# Minibinder swaps against a RelE/ParE family toxin

The target was a type II toxin-antitoxin system RelE/ParE family toxin from Flavobacteriales.

Target sequence: MVERLEIAYSRKFVHSLDSQLNILFREGILNRIDRAEEMVGEVYEFIENNLDKAVDTPEKVHVAEKKYLRYMVNDKITWFFFFKQEVGKVIMNHVLNNQSPDFSEL

Starting binder sequence: DEVFYIRKVVRARGVDDNGNVVDFKALVELEEDDDGSRAEPIVRARSRSGRRARVRFEVEVNGRVYEFEAEVDV

Co-folded model of the target and the binder:
């Protein structure tokens, strides 16, 4: 029997996800609010269903979170969901993308 | 002391104002304080229909059952 981990989202995660969505609007990848809302739901569903695919954050990447999930937005844009793992629970803390210089190799 | 959010996509079933059963995915968003669950739930439903309906439904999130009445695209 596999116990389900509780997943919590920090204010920083929510704000950084909003910032990433705003980037997609500015670049013309998103142009409709209803599509953005669908994408938000897809992100949360992805996190719940794919937590077991998380990888360790490399030491060369200077973030405090020890694990991350990789989410492909399109052929050019990948998001990284950085999280901390506690006993029985996960705290999703930050969203960054592959266009940041520190994360292009992830 | 920190505010955290629970965000969960659930399958939901409701009844619209005409008595029709509707199935949809709902994004349930809850804000939770460190020292106890104080839920102020926000439900965003996803439907393929372009018609909005007022529905009543229940969702279970982390062992707690919440009851909602919301307008959804059905």
């Amino acid at each position: 029997m596999v116990e389900r981990l509780e997943i919590a989202y920090s204010r920083k995660f929510v704000h950084s996800l909003d910032s990433q969505l705003n980037i997609l609007f500015r670049e013309g990848i998103l142009n409709r609010i209803d599509r953005a809302e669908e994408m938000v739901g897809e992100v949360y569903e992805f996190i719940e269903n794919n937590l077991d695919k998380a990888v360790d954050t490399p030491e060369k990447v200077h973030v405090a979170e020890k694990k991350y999930l990789r989410y492909m937005v399109n052929d050019k844009i990948t998001w990284f969901f950085f999280f901390k793992q506690e006993v029985g629970k996960v705290i999703m803390n930050h969203v960054l993308n592959n266009q940041s210089p520190d994360f292009s190799e992830l | 002391d920190e505010v955290f959010y629970i965000r969960k996509v659930v399958r939901a079933r409701g009844v619209d104002d005409n008595g029709n059963v509707v199935d949809f995915k709902a994004l349930v968003e809850l804000e939770e304080d460190d020292d106890g669950s104080r839920a102020e739930p926000i439900v965003r439903a996803r439907s393929r229909s372009g018609r909005r309906a007022r529905v009543r439904f229940e969702v279970e999130v982390n062992g707690r059952v919440y009851e909602f009445e919301a307008e959804v695209d059905v």

All structures and binding effects reported here were computed, and none were measured.

## Charged contacts and binder loops

Round 1 combined K8L and N62R, which lowered predicted affinity with the starting design as the parent. Binder Lys8, on the first strand, had formed a salt bridge with target Glu48, while loop residue Asn62 only grazed target Glu6. Leucine cannot supply that bridge, but the variant could not be placed reliably on the target, and neither swap was isolated.

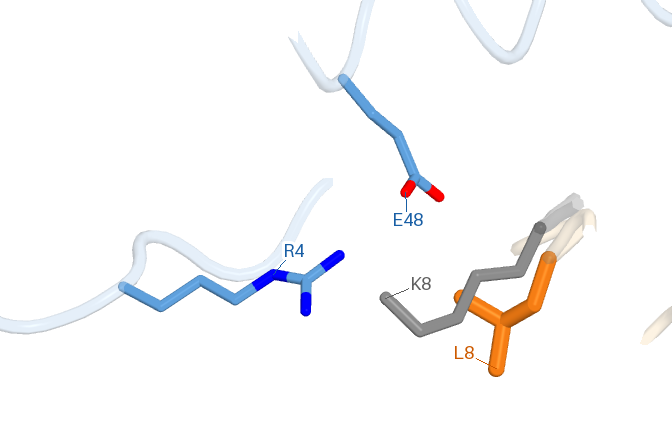
K8L beside target Arg4 and Glu48, with the old side chain in gray, the new one in orange and target residues in blue. The close-ups each come from a single predicted structure, whose polar contacts are dashed; the text follows the consensus of the predictions, so the two can differ.

As a result of K8Q, K25H and R46I in round 2, predicted affinity was lost. In the parent, binder Lys8 and Lys25 paired with target Glu48 and Glu45, and binder Arg46 hydrogen-bonded to the backbone of target Glu37 and lay against Glu38. The variant's binding mode was uncertain. Removing so much positive charge opposite an acidic helix was a plausible cause.

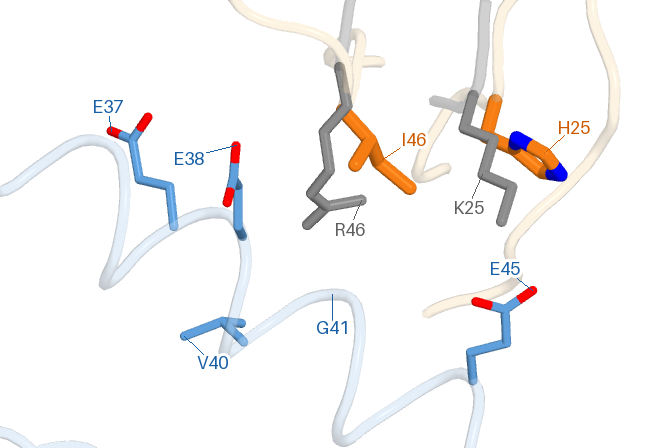
R46I and K25H near target Glu37, Glu38 and Glu45.

Relative to the parent, V9F, E32D and R46E in round 3 seemed to disfavor complex formation in the model. Binder Val9 had rested on target Gly41 and Glu45, where phenylalanine may have been too bulky. R46E put an acid where arginine had met target Glu37 and Glu38, and E32D kept a negative charge at a position near target Glu6. No dependable pose emerged to distinguish these effects.

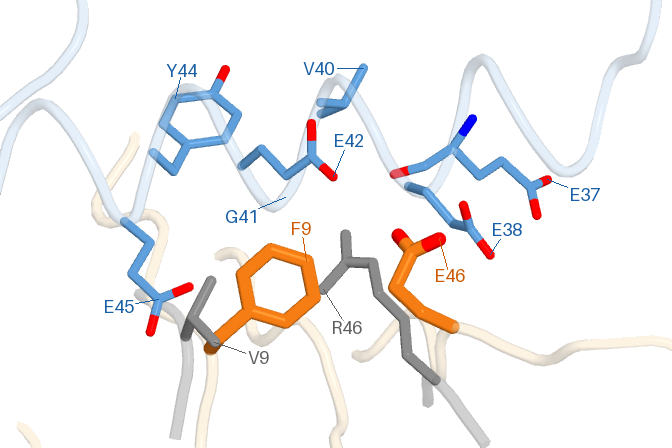
V9F and R46E near target Glu37, Glu38, Gly41 and Glu45.

In round 4, the D35P variant was set against the parent, and its predicted binding was superior. Neither residue at this binder loop position touched the target consistently. Elsewhere, binder Glu32 gained a salt bridge with target Lys89, and binder Arg46 lost its packing on target Glu38. Proline restricts the backbone and may have steadied the loop carrying Glu32. This variant became the parent.

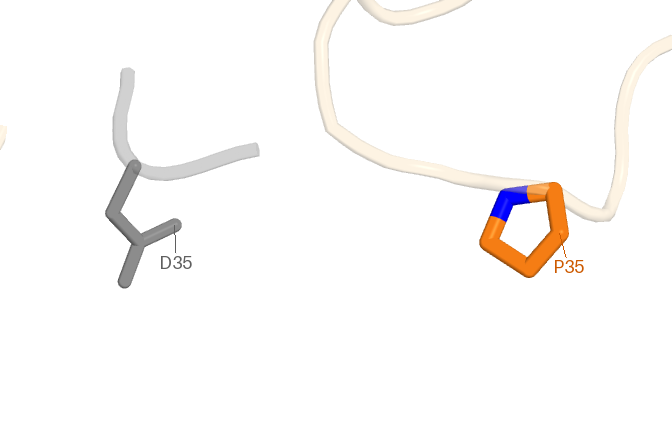
D35P, with no target residue close enough to be drawn.

## The first strand and the surface around target Tyr44

The expectation from round 5 was that R7I strengthened binding. Binder Arg7 had lain against target Tyr9, Val14 and Tyr44 and hydrogen-bonded to Tyr44. Isoleucine kept only the packing on the tyrosines. This largely nonpolar patch probably suited a compact hydrophobic group better than a long, charged one, and the β-branched side chain may also have supported the strand. R7I was carried forward.

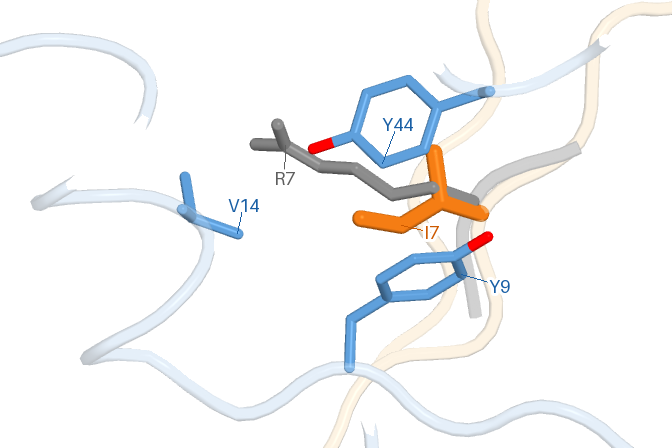
R7I with target Tyr9, Val14 and Tyr44.

With the parent as the baseline, V9T in round 6 lowered predicted affinity. Threonine still met target Glu45 but no longer covered Gly41, and binder Lys8 lost its salt bridge with target Glu48. Threonine resembles valine in shape, with a hydroxyl replacing a methyl, so the result suggested that the exposed helix surface at target Gly41 preferred a nonpolar partner.

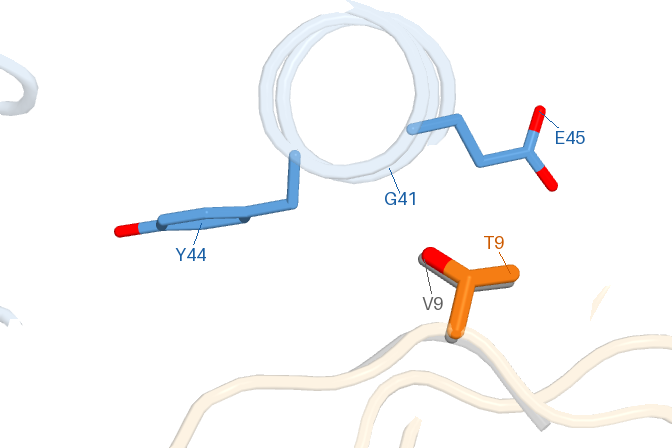
V9T with target Gly41, Tyr44 and Glu45.

In round 7, V9D cost a great deal of predicted affinity. The variant had no trustworthy pose. Aspartate would replace valine's nonpolar contact on target Gly41 with a charge that is costly to bury and is likely to repel target Glu45.

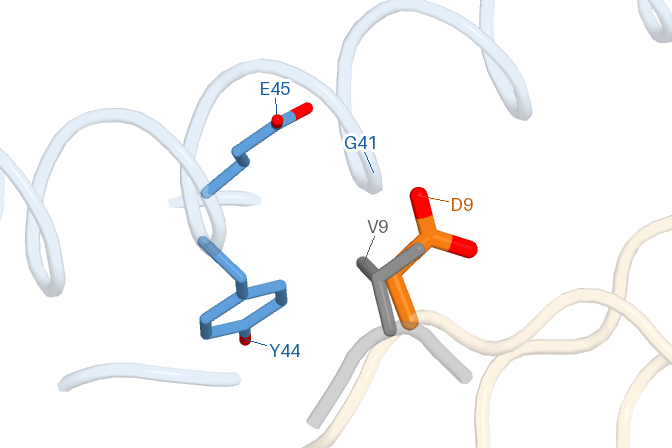
V9D with target Gly41, Tyr44 and Glu45.

Relative to the parent, V3A, I7L and V9A in round 8 seemed to strongly disfavor the modelled complex. Binder Val3 had only brushed target Tyr9, Ser10 and Arg11, whereas Ile7 and Val9 sat firmly on the target. The new arrangement was unresolved. Alanine at position 9 would cover less surface, and all three swaps removed β-branching, but their shares of the loss were unknown.

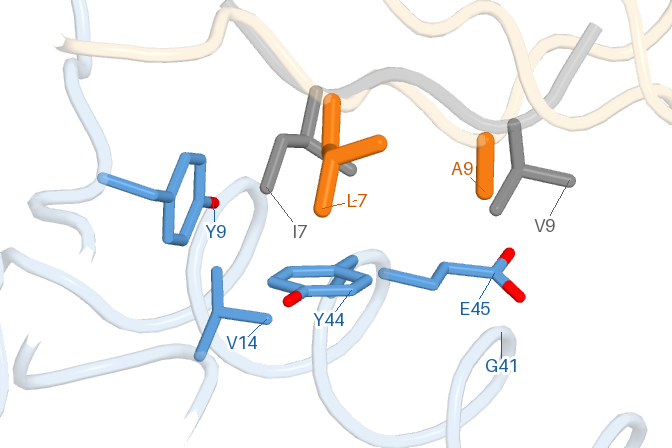
I7L and V9A near target Tyr9, Gly41, Tyr44 and Glu45.

## The acidic flanks and the other binder strands

The round 9 variant, carrying A45R and V61R, was compared with the parent and its computed binding was superior. Neither original residue had a lasting target contact. Binder Arg61, on the fourth strand, formed a salt bridge with target Glu6, while loop residue Arg45 just reached target Glu37. Binder Ile6 also settled onto target Glu6 and Ala8, and binder Arg46 gained a backbone hydrogen bond to target Glu37. Added positive charge near these acids plausibly helped, although neither swap was tested alone. Both entered the parent.

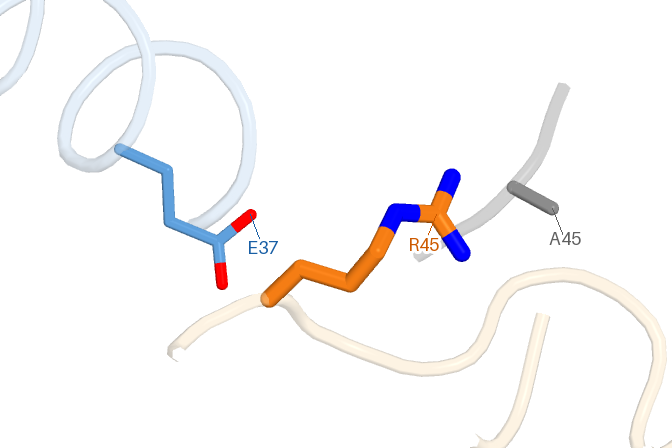
A45R beside target Glu37.

The prediction for round 10 was that L27K weakened binding. On the binder's second strand, lysine lay against target Tyr44 as leucine had, but presumably offered the ring a poorer nonpolar partner. Binder Ile42 gained contact with target Glu38, while the Arg46 backbone hydrogen bond and an Arg48 salt bridge, both from the binder to target Glu37, disappeared. Positive charge was thus not favored everywhere.

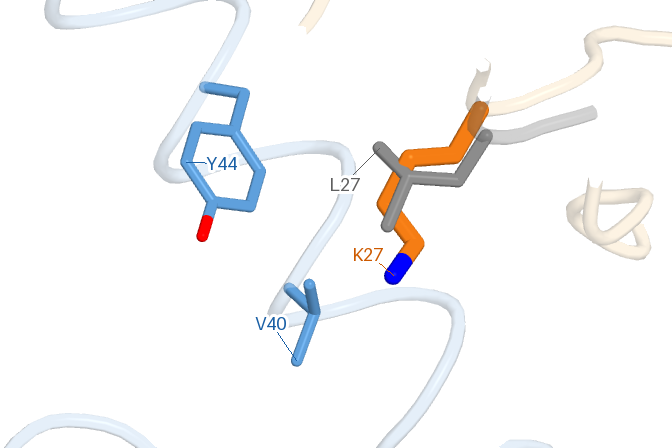
L27K with target Val40 and Tyr44.

Against the parent baseline, I42V, V43S and V72L in round 11 sharply lowered predicted affinity. None of these strand positions had been in steady contact with the target. Afterward, binder Val42 skimmed target Gly41, binder Ser43 skimmed target Asp34, and Leu72 remained out of contact. The binder lost its Glu32 bridge to target Lys89 and its Arg46 and Arg48 bonds to target Glu37, which suggested an indirect effect on how it sat.

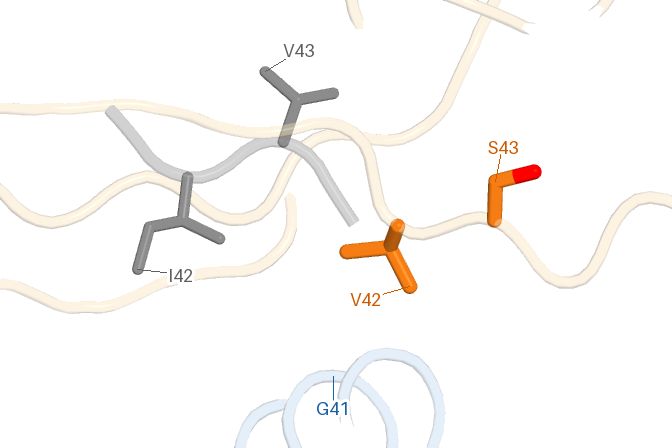
I42V and V43S near target Gly41.

As a result of V43S alone in round 12, predicted affinity was lost, though less than in round 11. The serine lightly touched target Asp34, Glu37 and Glu38, and binder Ile42 met target Glu38. Binder Glu32 left both target Glu6 and Lys89, and binder Arg46 lost its backbone hydrogen bond to target Glu37. Valine favors β-strands more than serine does, so it may have held the third strand and the adjoining loop in place.

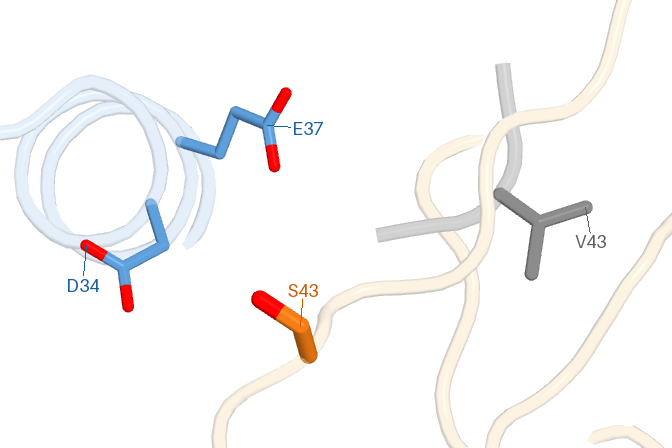
V43S with target Asp34 and Glu37.

Relative to the parent, V15I, I42V and V72L in round 13 seemed to leave predicted complex formation about unchanged. These conservative strand swaps made no steady target contact, although binder Arg48 lost its bridge to target Glu37. Together with round 12, this pointed to V43S as an important contributor in round 11, without explaining the full size of that loss. The parent was retained.

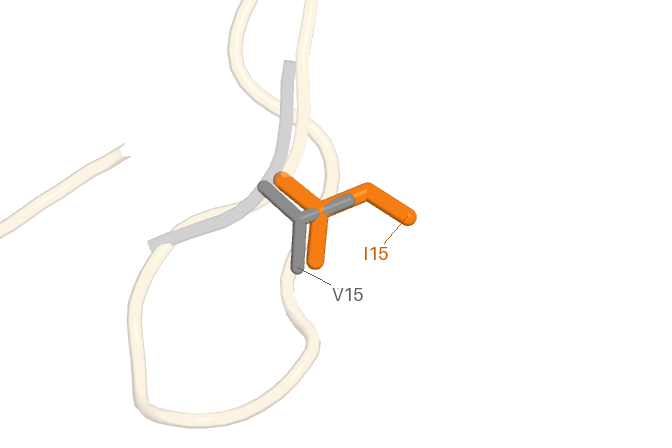
V15I, with no target residue near enough to be shown.

## The binder's N-terminal region

In round 14, the I7F variant was set against the parent, and its predicted binding was far inferior. Phenylalanine lost isoleucine's hold on target Tyr9 and Tyr44, and the binder shifted. The backbone pairing with target Tyr9 passed from binder Tyr5 to Phe4, while binder Phe4 left target Ile91 and binder Ile6 left target Glu6. New contacts, from binder Glu2 to target Arg11 and binder Val3 to target Ala8, apparently did not compensate. The rigid ring probably could not fit where isoleucine or flexible arginine had.

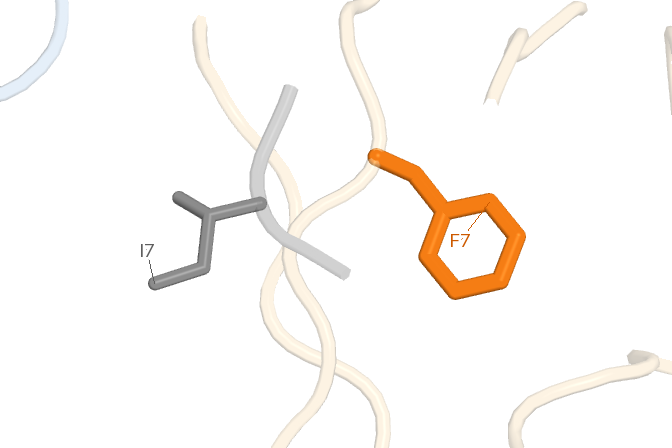
I7F, with no target residue within drawing range.

In round 15, D1N, A12V and D33G were expected to strengthen binding. These binder positions, at the N terminus, on the first strand and in a loop, had no persistent target contact before or after, so contacts did not explain the gain. Reduced negative charge or a steadier strand was possible but untested. All three swaps were kept.

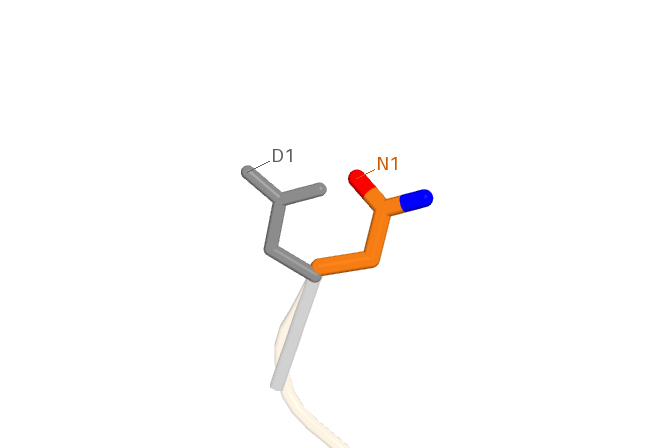
D1N, with no target residue close enough to appear.

With that new parent as the baseline, F4Y in round 16 kept predicted affinity about level. Both rings at this binder loop position lay against target Tyr9, Ser10 and Ile91, and the added hydroxyl brought no evident benefit. Phe4 was retained.

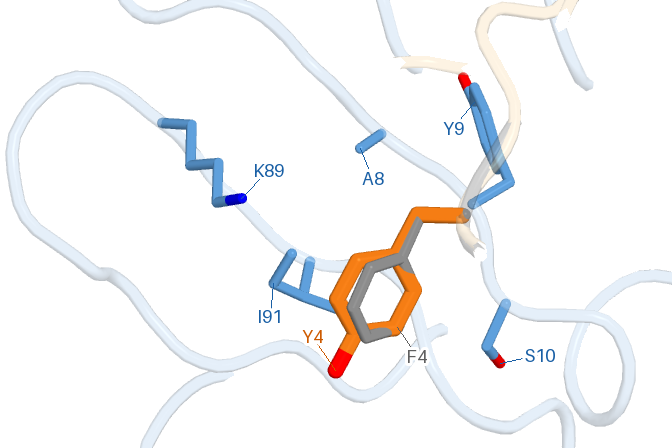
F4Y with target Tyr9, Ser10, Lys89 and Ile91.

## The resulting interface

The best design came from round 15 and carried D1N, R7I, A12V, D33G, D35P, A45R and V61R. Its interface was modelled with confidence, and its predicted binding was far better than that of the starting design.

Best binder sequence: NEVFYIIKVVRVRGVDDNGNVVDFKALVELEEGDPGSRAEPIVRRRSRSGRRARVRFEVERNGRVYEFEAEVDV

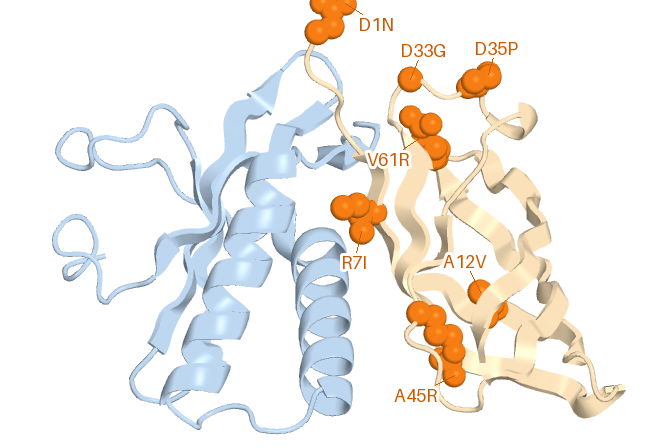
The whole final complex, with the target in pale blue, the binder in pale orange and side chains that differ from the start as orange spheres.

The predictions favored a binder that paired the backbone of its Tyr5 with target Tyr9 and placed nonpolar side chains nearby. Binder position 4 accepted phenylalanine or tyrosine against target Tyr9, Ser10 and Ile91, and binder Ile6 covered target Glu6 and Ala8. Position 7 did best with isoleucine against target Tyr9 and Tyr44, position 9 with valine over target Gly41, and position 27 with leucine on target Tyr44.

Around this core, the predictions favored complementary charges, although these were not tested singly. Binder Lys8 met target Glu48, Lys25 met Glu45, Arg46 and Arg48 met Glu37, Arg61 met Glu6, and Glu32 met Lys89. Away from direct contact, they favored Pro35 and Val43 in the binder. They argued against phenylalanine at binder position 7, polar or acidic residues at 9, lysine at 27, serine at 43, and combinations that removed positive charge opposite the target's acidic helix.